Designing a minibinder against the ribonuclease P protein

The surface this binder covers is a largely hydrophobic face of a β-sheet, with an exposed edge strand, an acidic loop at one end and a helix rich in basic residues alongside. It belongs to the protein component of ribonuclease P from Actinomycetota. The structures and binding outcomes described here are all computed, with no measured affinities behind them.

Target sequence: MLPARSRMTDAADFRSAMRQGSRSGRATVVVYVVQTGDAESMAGFAVSKAVGGAVMRNRVKRRLRAIMAALLPTLPHGTAVVIRALPRSAEVDFARLRADVTDAVDTARRKAALA

Starting binder, 90 residues: EEEEEEEALEELAEEMEKLLAEYMKEAKKEGKASAEKAKRSFRRFRDLVVYVLKAALEEDEDEDFDIEFFLPLPGGKGYRSVIFRVRVGQ

Predicted starting complex, target first:
């Protein structure tokens, strides 16, 4: 069980880093980046029902999997990335979703490196 | 509700700790120093995931999230995908 005080201290530090602009939004996604140290990079995405019904969510998830597979090898080690899909992600084609993710990741990485 | 949101996020954090424990068993075969670096990085990633979901709950008032993680295999030879579903109030 994680100590509550440890979580609260870590959360406060993390929120401070996020206020410094380790976040970047586009029409279809919001991307969050933080440096994690010396280990290999990790990434993930979140898709809520705000994106749409099950068919639409599965399509968005499939597209994000493909984008992430291409993205992960390009990340410097010690980088953590989370992509949050927005409702517009279900409304665009694959090329636009890919461009939004790529642009947002690049921007968030620059902000996280400067923080 | 705020209490229900906190419970859901704590449950996710606990599931990620279970995943970390499994990951650490394999990572220790690569060396203790490497395993400790992976542990710190994984927990930072967990904090990021929790932060993102908290922000999403505040902004969108969503209740259900499908989450997929891409975690490195120990030894640096690829990635594995892990899927979670987070439901507030369930």
């Amino acid at each position: 069980m994680l100590p509550a005080r440890s979580r609260m201290t870590d959360a406060a530090d993390f929120r401070s880093a996020m206020r410094q602009g380790s976040r970047s939004g586009r029409a279809t996604v919001v991307v969050y980046v933080v440096q994690t140290g010396d280990a290999e990079s990790m990434a993930g995405f979140a898709v809520s029902k705000a994106v749409g019904g099950a068919v639409m969510r599965n399509r968005v998830k499939r597209r994000l999997r493909a984008i992430m597979a291409a993205l992960l090898p390009t990340l410097p080690h010690g980088t953590a990335v989370v992509i949050r899909a927005l409702p517009r992600s279900a409304e665009v084609d694959f090329a636009r979703l890919r461009a939004d993710v790529t642009d947002a990741v690049d921007t968030a990485r620059r902000k996280a490196a400067l923080a | 509700e705020e209490e229900e949101e906190e419970e859901a996020l704590e449950e996710l954090a606990e599931e990620m700790e279970k995943l970390l424990a499994e990951y650490m068993k394999e990572a220790k075969k690569e060396g203790k120093a490497s395993a400790e670096k992976a542990k710190r990085s994984f927990r930072r990633f967990r904090d990021l995931v929790v932060y993102v979901l908290k922000a999403a709950l505040e902004e969108d008032e969503d209740e259900d999230f499908d989450i997929e993680f891409f975690l490195p295999l120990p030894g640096g030879k690829g990635y594995r995908s892990v899927i979670f579903r987070v439901r507030v109030g369930q």

The binder lays its second helix across the sheet, where its F45, L48, Y51 and V52 meet target residues including M18, Y32, M42 and V82. Its first strand pairs with the target's edge, making backbone hydrogen bonds from binder D64, D66, E68 and F70 to target K49, V47, F45 and A43. Each step applies several swaps together to the best design so far, and every swap is in the binder.

In step 1, applying F42→M, F45→Y, A56→W and L71→R to the starting design strongly disfavors predicted binding. The new tyrosine hydrogen-bonds to the backbone of target A43, G44 and V81, and the tryptophan spreads over target V82 to R84. However, the binder shifts, and its K37 and S41 lose contacts with target D38 and T36. The larger rings may not fit the original seating.

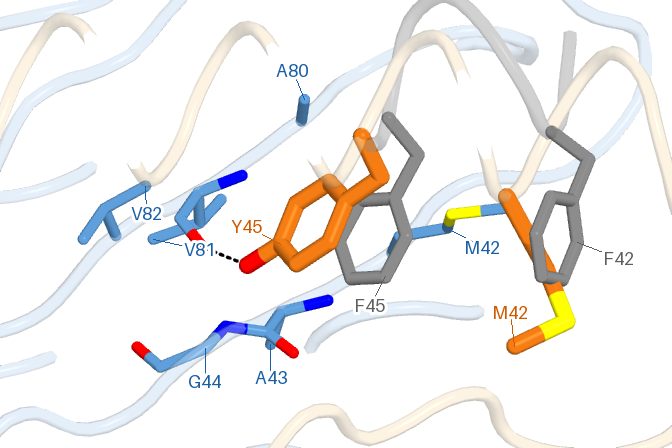
F45→Y and F42→M near target M42, A43, G44 and V81, with old side chains gray, new ones orange and target residues blue. Throughout, dashed lines are the polar contacts of just the one model drawn; a bond that most other predictions lack is treated as absent in the text.

In step 2, it would seem that A13→L, A55→S, F70→R and L73→F leave predicted affinity far lower. Arginine at binder position 70 keeps the backbone bond to target A43 and still touches M68 and L72, but loses the phenyl ring's packing against target A43, F45 and R65. A positive charge probably suits this greasy patch beside an arginine poorly.

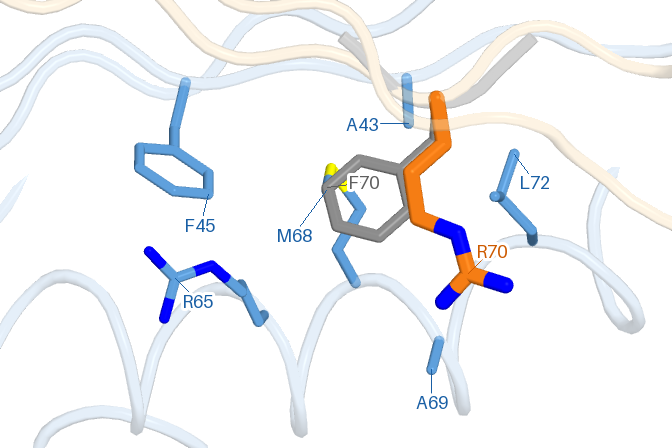
F70→R among target A43, F45, R65, M68 and L72.

Put simply, step 3's E14→I, R46→K, V49→I and Y51→I are predicted to make the binder stick about as before. Binder Y51 rests against target F14, M18 and Y32, whereas isoleucine only grazes target A17, and the other swapped positions hardly reach the target. The ring appears dispensable in this combination, but the starting design stays the best so far.

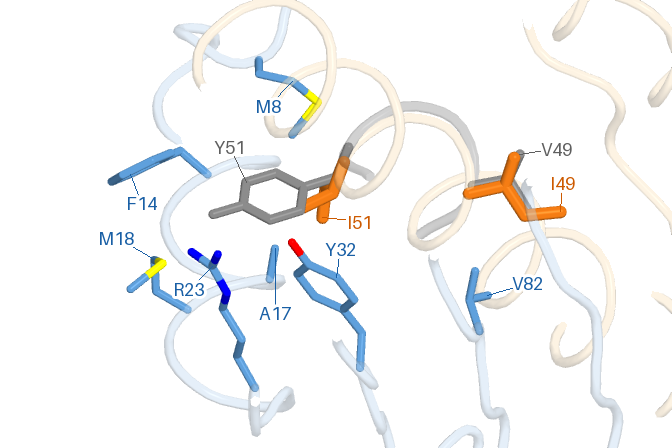
Y51→I and V49→I with target F14, A17, M18, Y32 and V82.

Step 4, with E14→L, R40→K, V52→I and L71→E, heavily disfavors modelled binding. The variant cannot be placed reliably, so there are no new contacts to read. Isoleucine might crowd the spot where binder V52 meets target Y32, V82 and R84, and glutamate puts a charge where leucine lay against target M42.

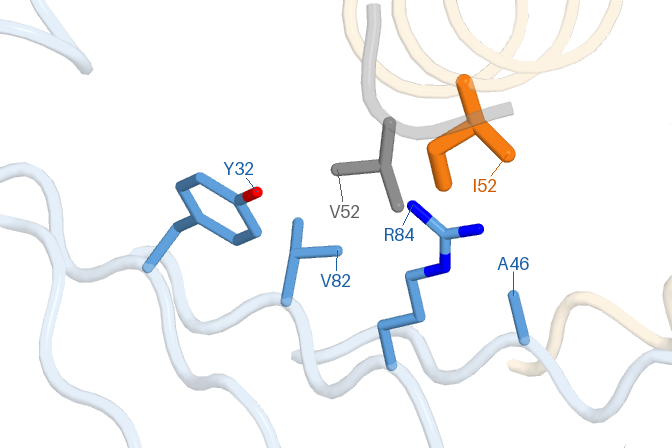
V52→I with target Y32, A46, V82 and R84.

In step 5, F45→Y, L48→A, E59→L and D64→S appear to leave computed affinity much lower. Again no dependable binding arrangement emerges. Binder L48 normally sits deep among target F14, M18, Y32, V34 and A80 to V82, so alanine would plausibly leave a cavity. Leucine also cannot replace binder E59's salt bridge to target R84.

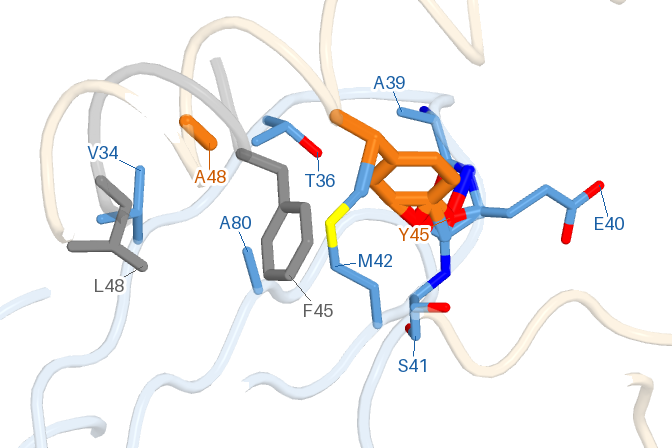
F45→Y and L48→A with target V34, T36, M42 and A80.

Step 6 brings A38→S, F45→N, L71→H and L73→M, and the binder is expected to stick less tightly. Binder F45 covers target M42, A43 and A80; asparagine keeps only M42 of these and bonds to the backbone of target E40. The binder moves, and its S41 leaves target T36. A small polar side chain seems a poor substitute on this nonpolar patch.

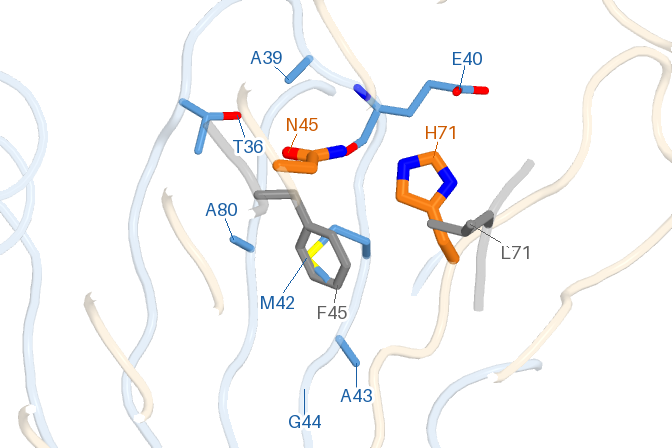
F45→N and L71→H near target E40, M42, A43 and A80.

Applied in step 7, K37→N, S41→Y, D66→S and E68→D sharply disfavor predicted binding. The tyrosine finds new backbone partners at target M42 and T79, and the aspartate preserves the salt bridge to target R65. But asparagine gives up the bridge to target D38, and serine trades those to target R57 and K61 for a hydrogen bond to K61. Lost charge pairing may outweigh the added contact.

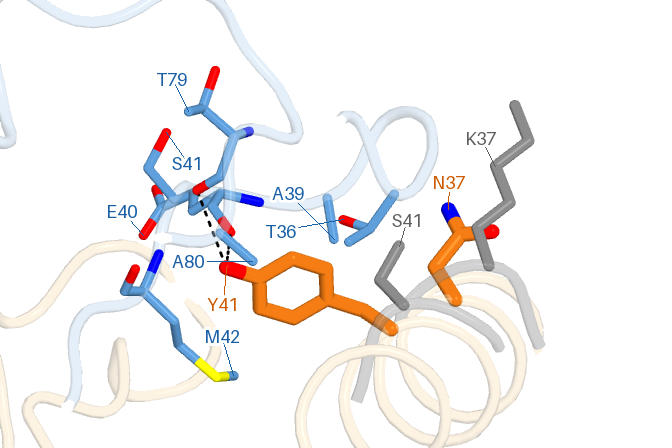
S41→Y and K37→N beside target T36, A39, M42 and T79.

In step 8, it would seem that F42→M, Y51→K, F65→T and F70→L leave modelled affinity far lower. Binder positions 42 and 51 let go of the target altogether. Leucine at 70 maintains the strand pairing and touches target A69, but no longer reaches target F45 or L72. Thinner hydrophobic coverage at several sites is a likely cause.

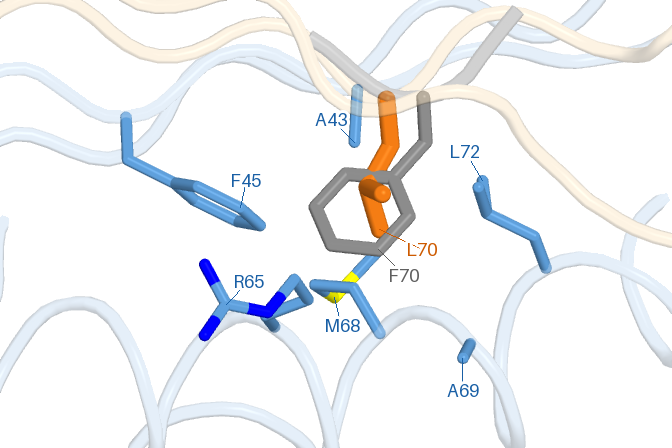
F70→L among target F45, R65, M68, A69 and L72.

With S41→Q, R44→N, Y51→W and A55→L in step 9, the binder is predicted to hold much less tightly. The tryptophan reaches target V34 and V82, and the leucine settles on target Y32. Meanwhile the binder is displaced, its positions 41 and 44 abandon target T36, and its F42 comes off target M42. Extra bulk along the helix may come at the price of its seating.

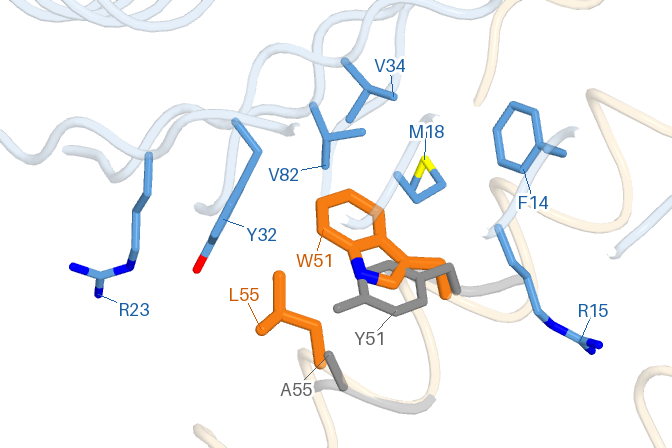
Y51→W and A55→L with target M18, Y32, V34 and V82.

Step 10's R40→F, S41→E, P72→R and Y79→N strongly disfavor computed binding. The arginine forms a salt bridge with target E40, but the proline's packing on target E40 and M42 goes, as does the tyrosine's on target L72. The glutamate bonds to the loop backbone while sitting near target D38, where repulsion probably adds to the cost.

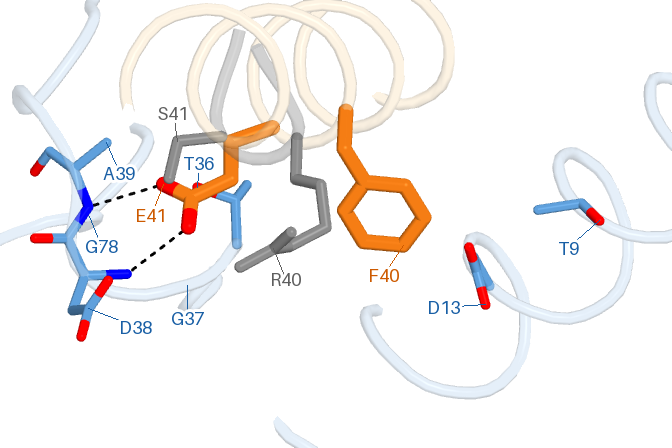
S41→E and R40→F near target T36, G37, D38 and A39.

In step 11, R46→Y, V49→I, D66→E and L73→I seem to leave predicted affinity lower. Binder I49 gains packing on target V82, while the glutamate retains the salt bridge to target K61 but not to R57. Elsewhere binder S41 releases target T36 and binder F45 slips off target A80. Any of these losses could matter, and the step does not separate them.

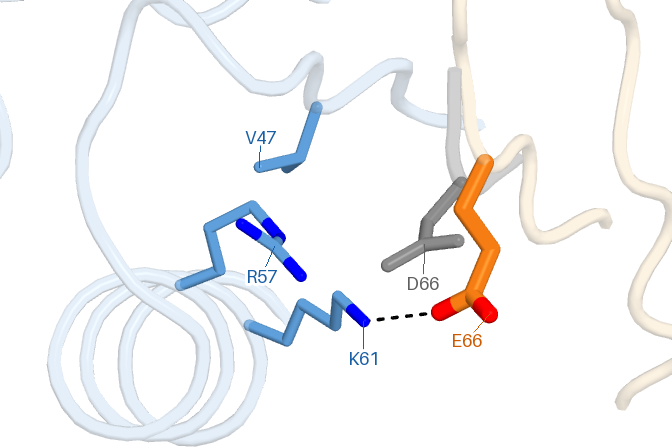
D66→E with target V47, R57 and K61.

Put simply, F65→T, I67→F, F70→L and G76→S in step 12 make the modelled binder stick far less tightly. Here the leucine keeps most of the old ring's neighbors, and binder T65 and F67 both lie against target A46, although binder D62 loses target S48. These contacts hardly explain so large a drop. Step 8 shares F65→T and F70→L, which casts suspicion on that pair.

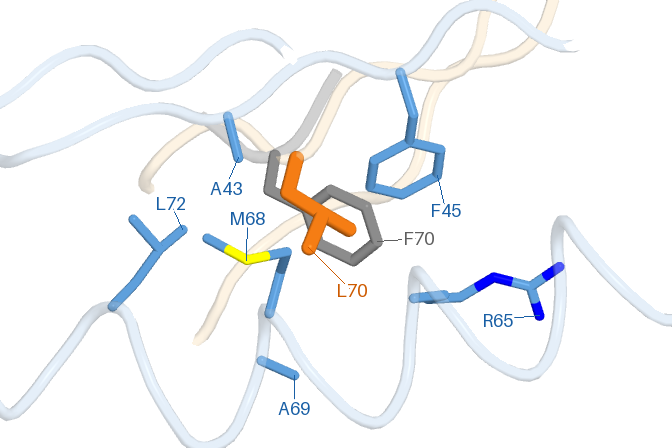
F70→L beside target A43, F45, M68 and L72.

In step 13, applying A13→D, S41→N, D47→V and D64→S greatly disfavors predicted binding. The valine removes a negative charge from beside target D10, but the binder shifts. Its position 41 moves from target T36 to E40, and its position 64 loses the backbone bond to target K49. Loosening at both ends of the site probably outweighs any electrostatic relief.

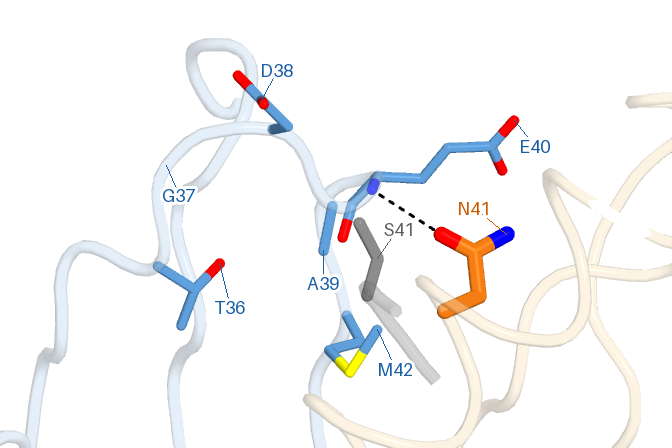
S41→N along the target loop from T36 to E40.

For step 14, it appears that E10→D, Y51→E, E59→Y and D60→W leave computed affinity much lower. Salt bridges to target R7 and R84 disappear, and glutamate does not reproduce binder Y51's packing. The new aromatics gather around target M18 as the binder moves and sheds contacts with target T36 and D38, apparently a poor exchange.

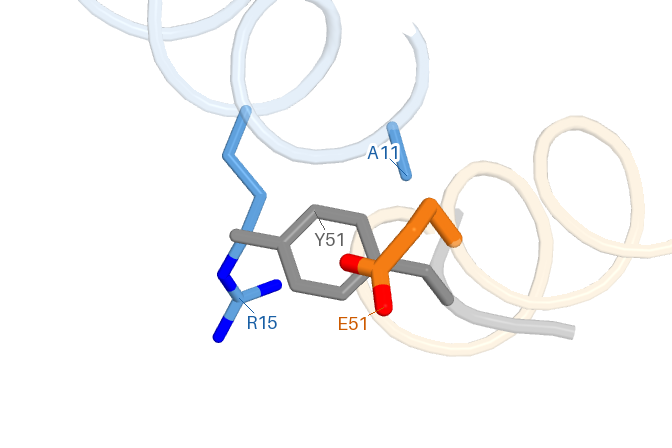
Y51→E near target A11 and R15, with the old binder laid onto the new pose.

With S34→Y, A55→E, F65→V and D66→E in step 15, the binder is predicted to stick more tightly. Binder A55 only brushes target Y32, whereas glutamate hydrogen-bonds to it and forms salt bridges with target R23 and R84. Tyrosine at 34 reaches target E40, which serine did not, and the valine keeps the contact with target S48. Binder E66 again pairs with target K61 and loses R57, as in step 11, so the new polar contacts at the rim are a likelier source of the gain. All four swaps carry forward as the best design so far.

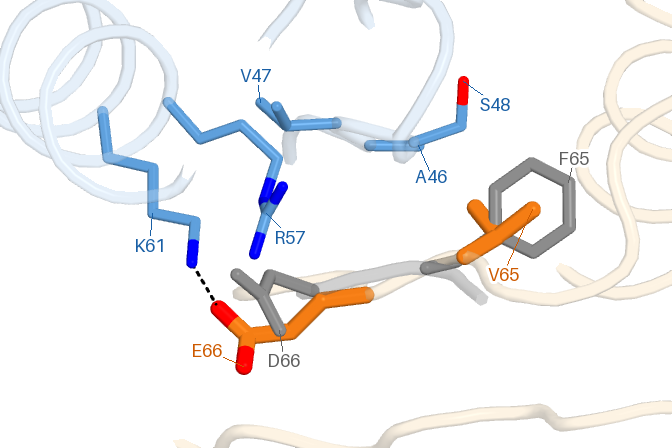
D66→E and F65→V with target V47, S48, R57 and K61.

Applied to that design in step 16, R44→K, E59→R, F69→D and P72→F strongly disfavor modelled binding. No trustworthy placement results, leaving only the old contacts as a guide. Binder E59 pairs with target R23 and R84, so reversing its charge should be repulsive. Lysine may also fail to match binder R44's hydrogen bonds to the backbone of target A17 and Q35.

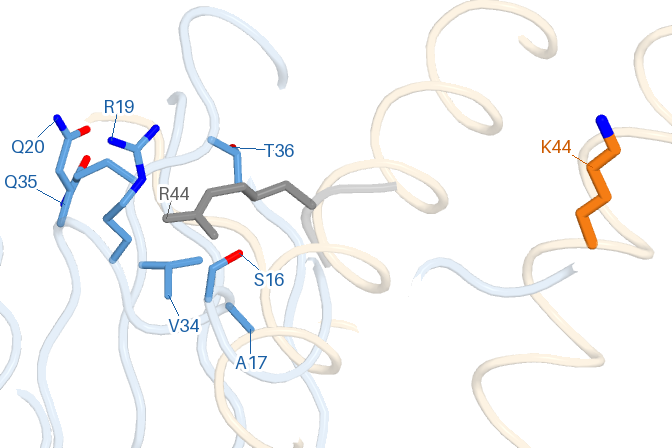
R44→K near target A17, V34, Q35 and T36, with the variant laid onto the earlier design's pose.

In step 17, it would seem that V49→F, Y51→V, V52→T and D64→E leave predicted affinity lower. The phenylalanine gains target G44 and V82, but the valine surrenders the tyrosine's packing on target A17, M18 and Y32, and binder Y34 loses target E40. Threonine and glutamate keep their predecessors' contacts, though a hydroxyl against target V82 may be costly to bury.

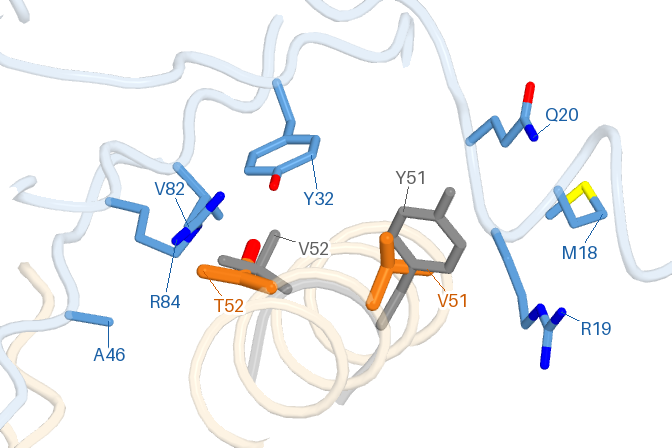
V52→T and Y51→V with target M18, Y32, V82 and R84.

Step 18 brings A13→I, A56→I, I67→F and G76→T, and the binder is expected to stick more tightly. Isoleucine at 56 rests on target R84, which alanine only skims in the step 15 design, while binder V52 gives up that contact. Phenylalanine replaces isoleucine against target A46, the threonine loses glycine's backbone bond to target E40, and binder I13 makes no lasting contact. Binder F45 and L48 regain target A80 and Y32 respectively, and binder Y23 meets target M42. Snugger packing is a plausible reason, and these swaps are kept.

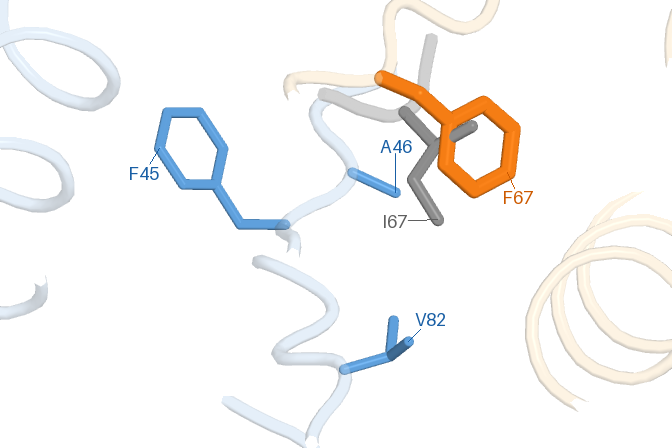
I67→F with target F45, A46 and V82.

The best design overall combines steps 15 and 18, carrying A13→I, S34→Y, A55→E, A56→I, F65→V, D66→E, I67→F and G76→T.

Final sequence: EEEEEEEALEELIEEMEKLLAEYMKEAKKEGKAYAEKAKRSFRRFRDLVVYVLKEILEEDEDEDVEFEFFLPLPGTKGYRSVIFRVRVGQ

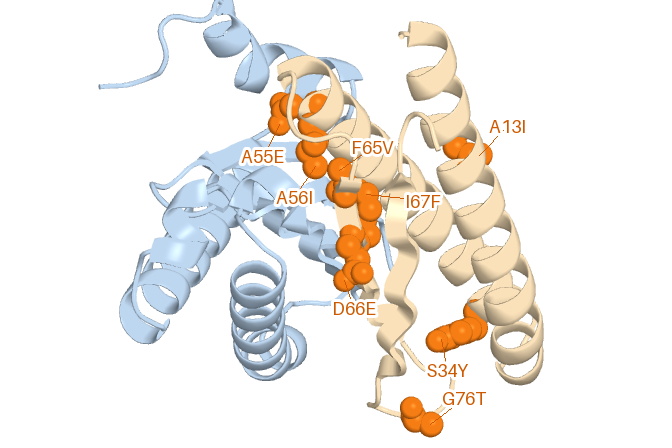
The whole final complex, with the target pale blue, the binder pale orange and side chains that differ from the start shown as orange spheres.

Because the swaps always come in groups, the preferences of single positions are inferences. The predictions favor a hydrophobic helix face on the target's sheet, built on binder F42, F45, L48 and V52. They also favor an intact strand pairing from binder positions 64 to 70, with acids facing target K49, K61 and R65 and a phenylalanine at 70 against target M68 and L72. At the rim, they favor binder glutamates at 55 and 59 near target R23 and R84, isoleucine at 56, and binder Y34 and K37 engaging target E40 and D38. Binder position 67 accepts an aromatic ring, and position 51 can lose its ring in at least one setting.

The predictions argue against shrinking the hydrophobic anchors or making them polar, replacing binder L71 or P72 beside target M42, and placing like charges near the target's acidic loop or its arginines. They also favor keeping the small serine at binder position 41, next to target T36. Wherever new contacts come with a shift of the whole binder, predicted binding falls, so additions are best made where they leave the helix and strand seated.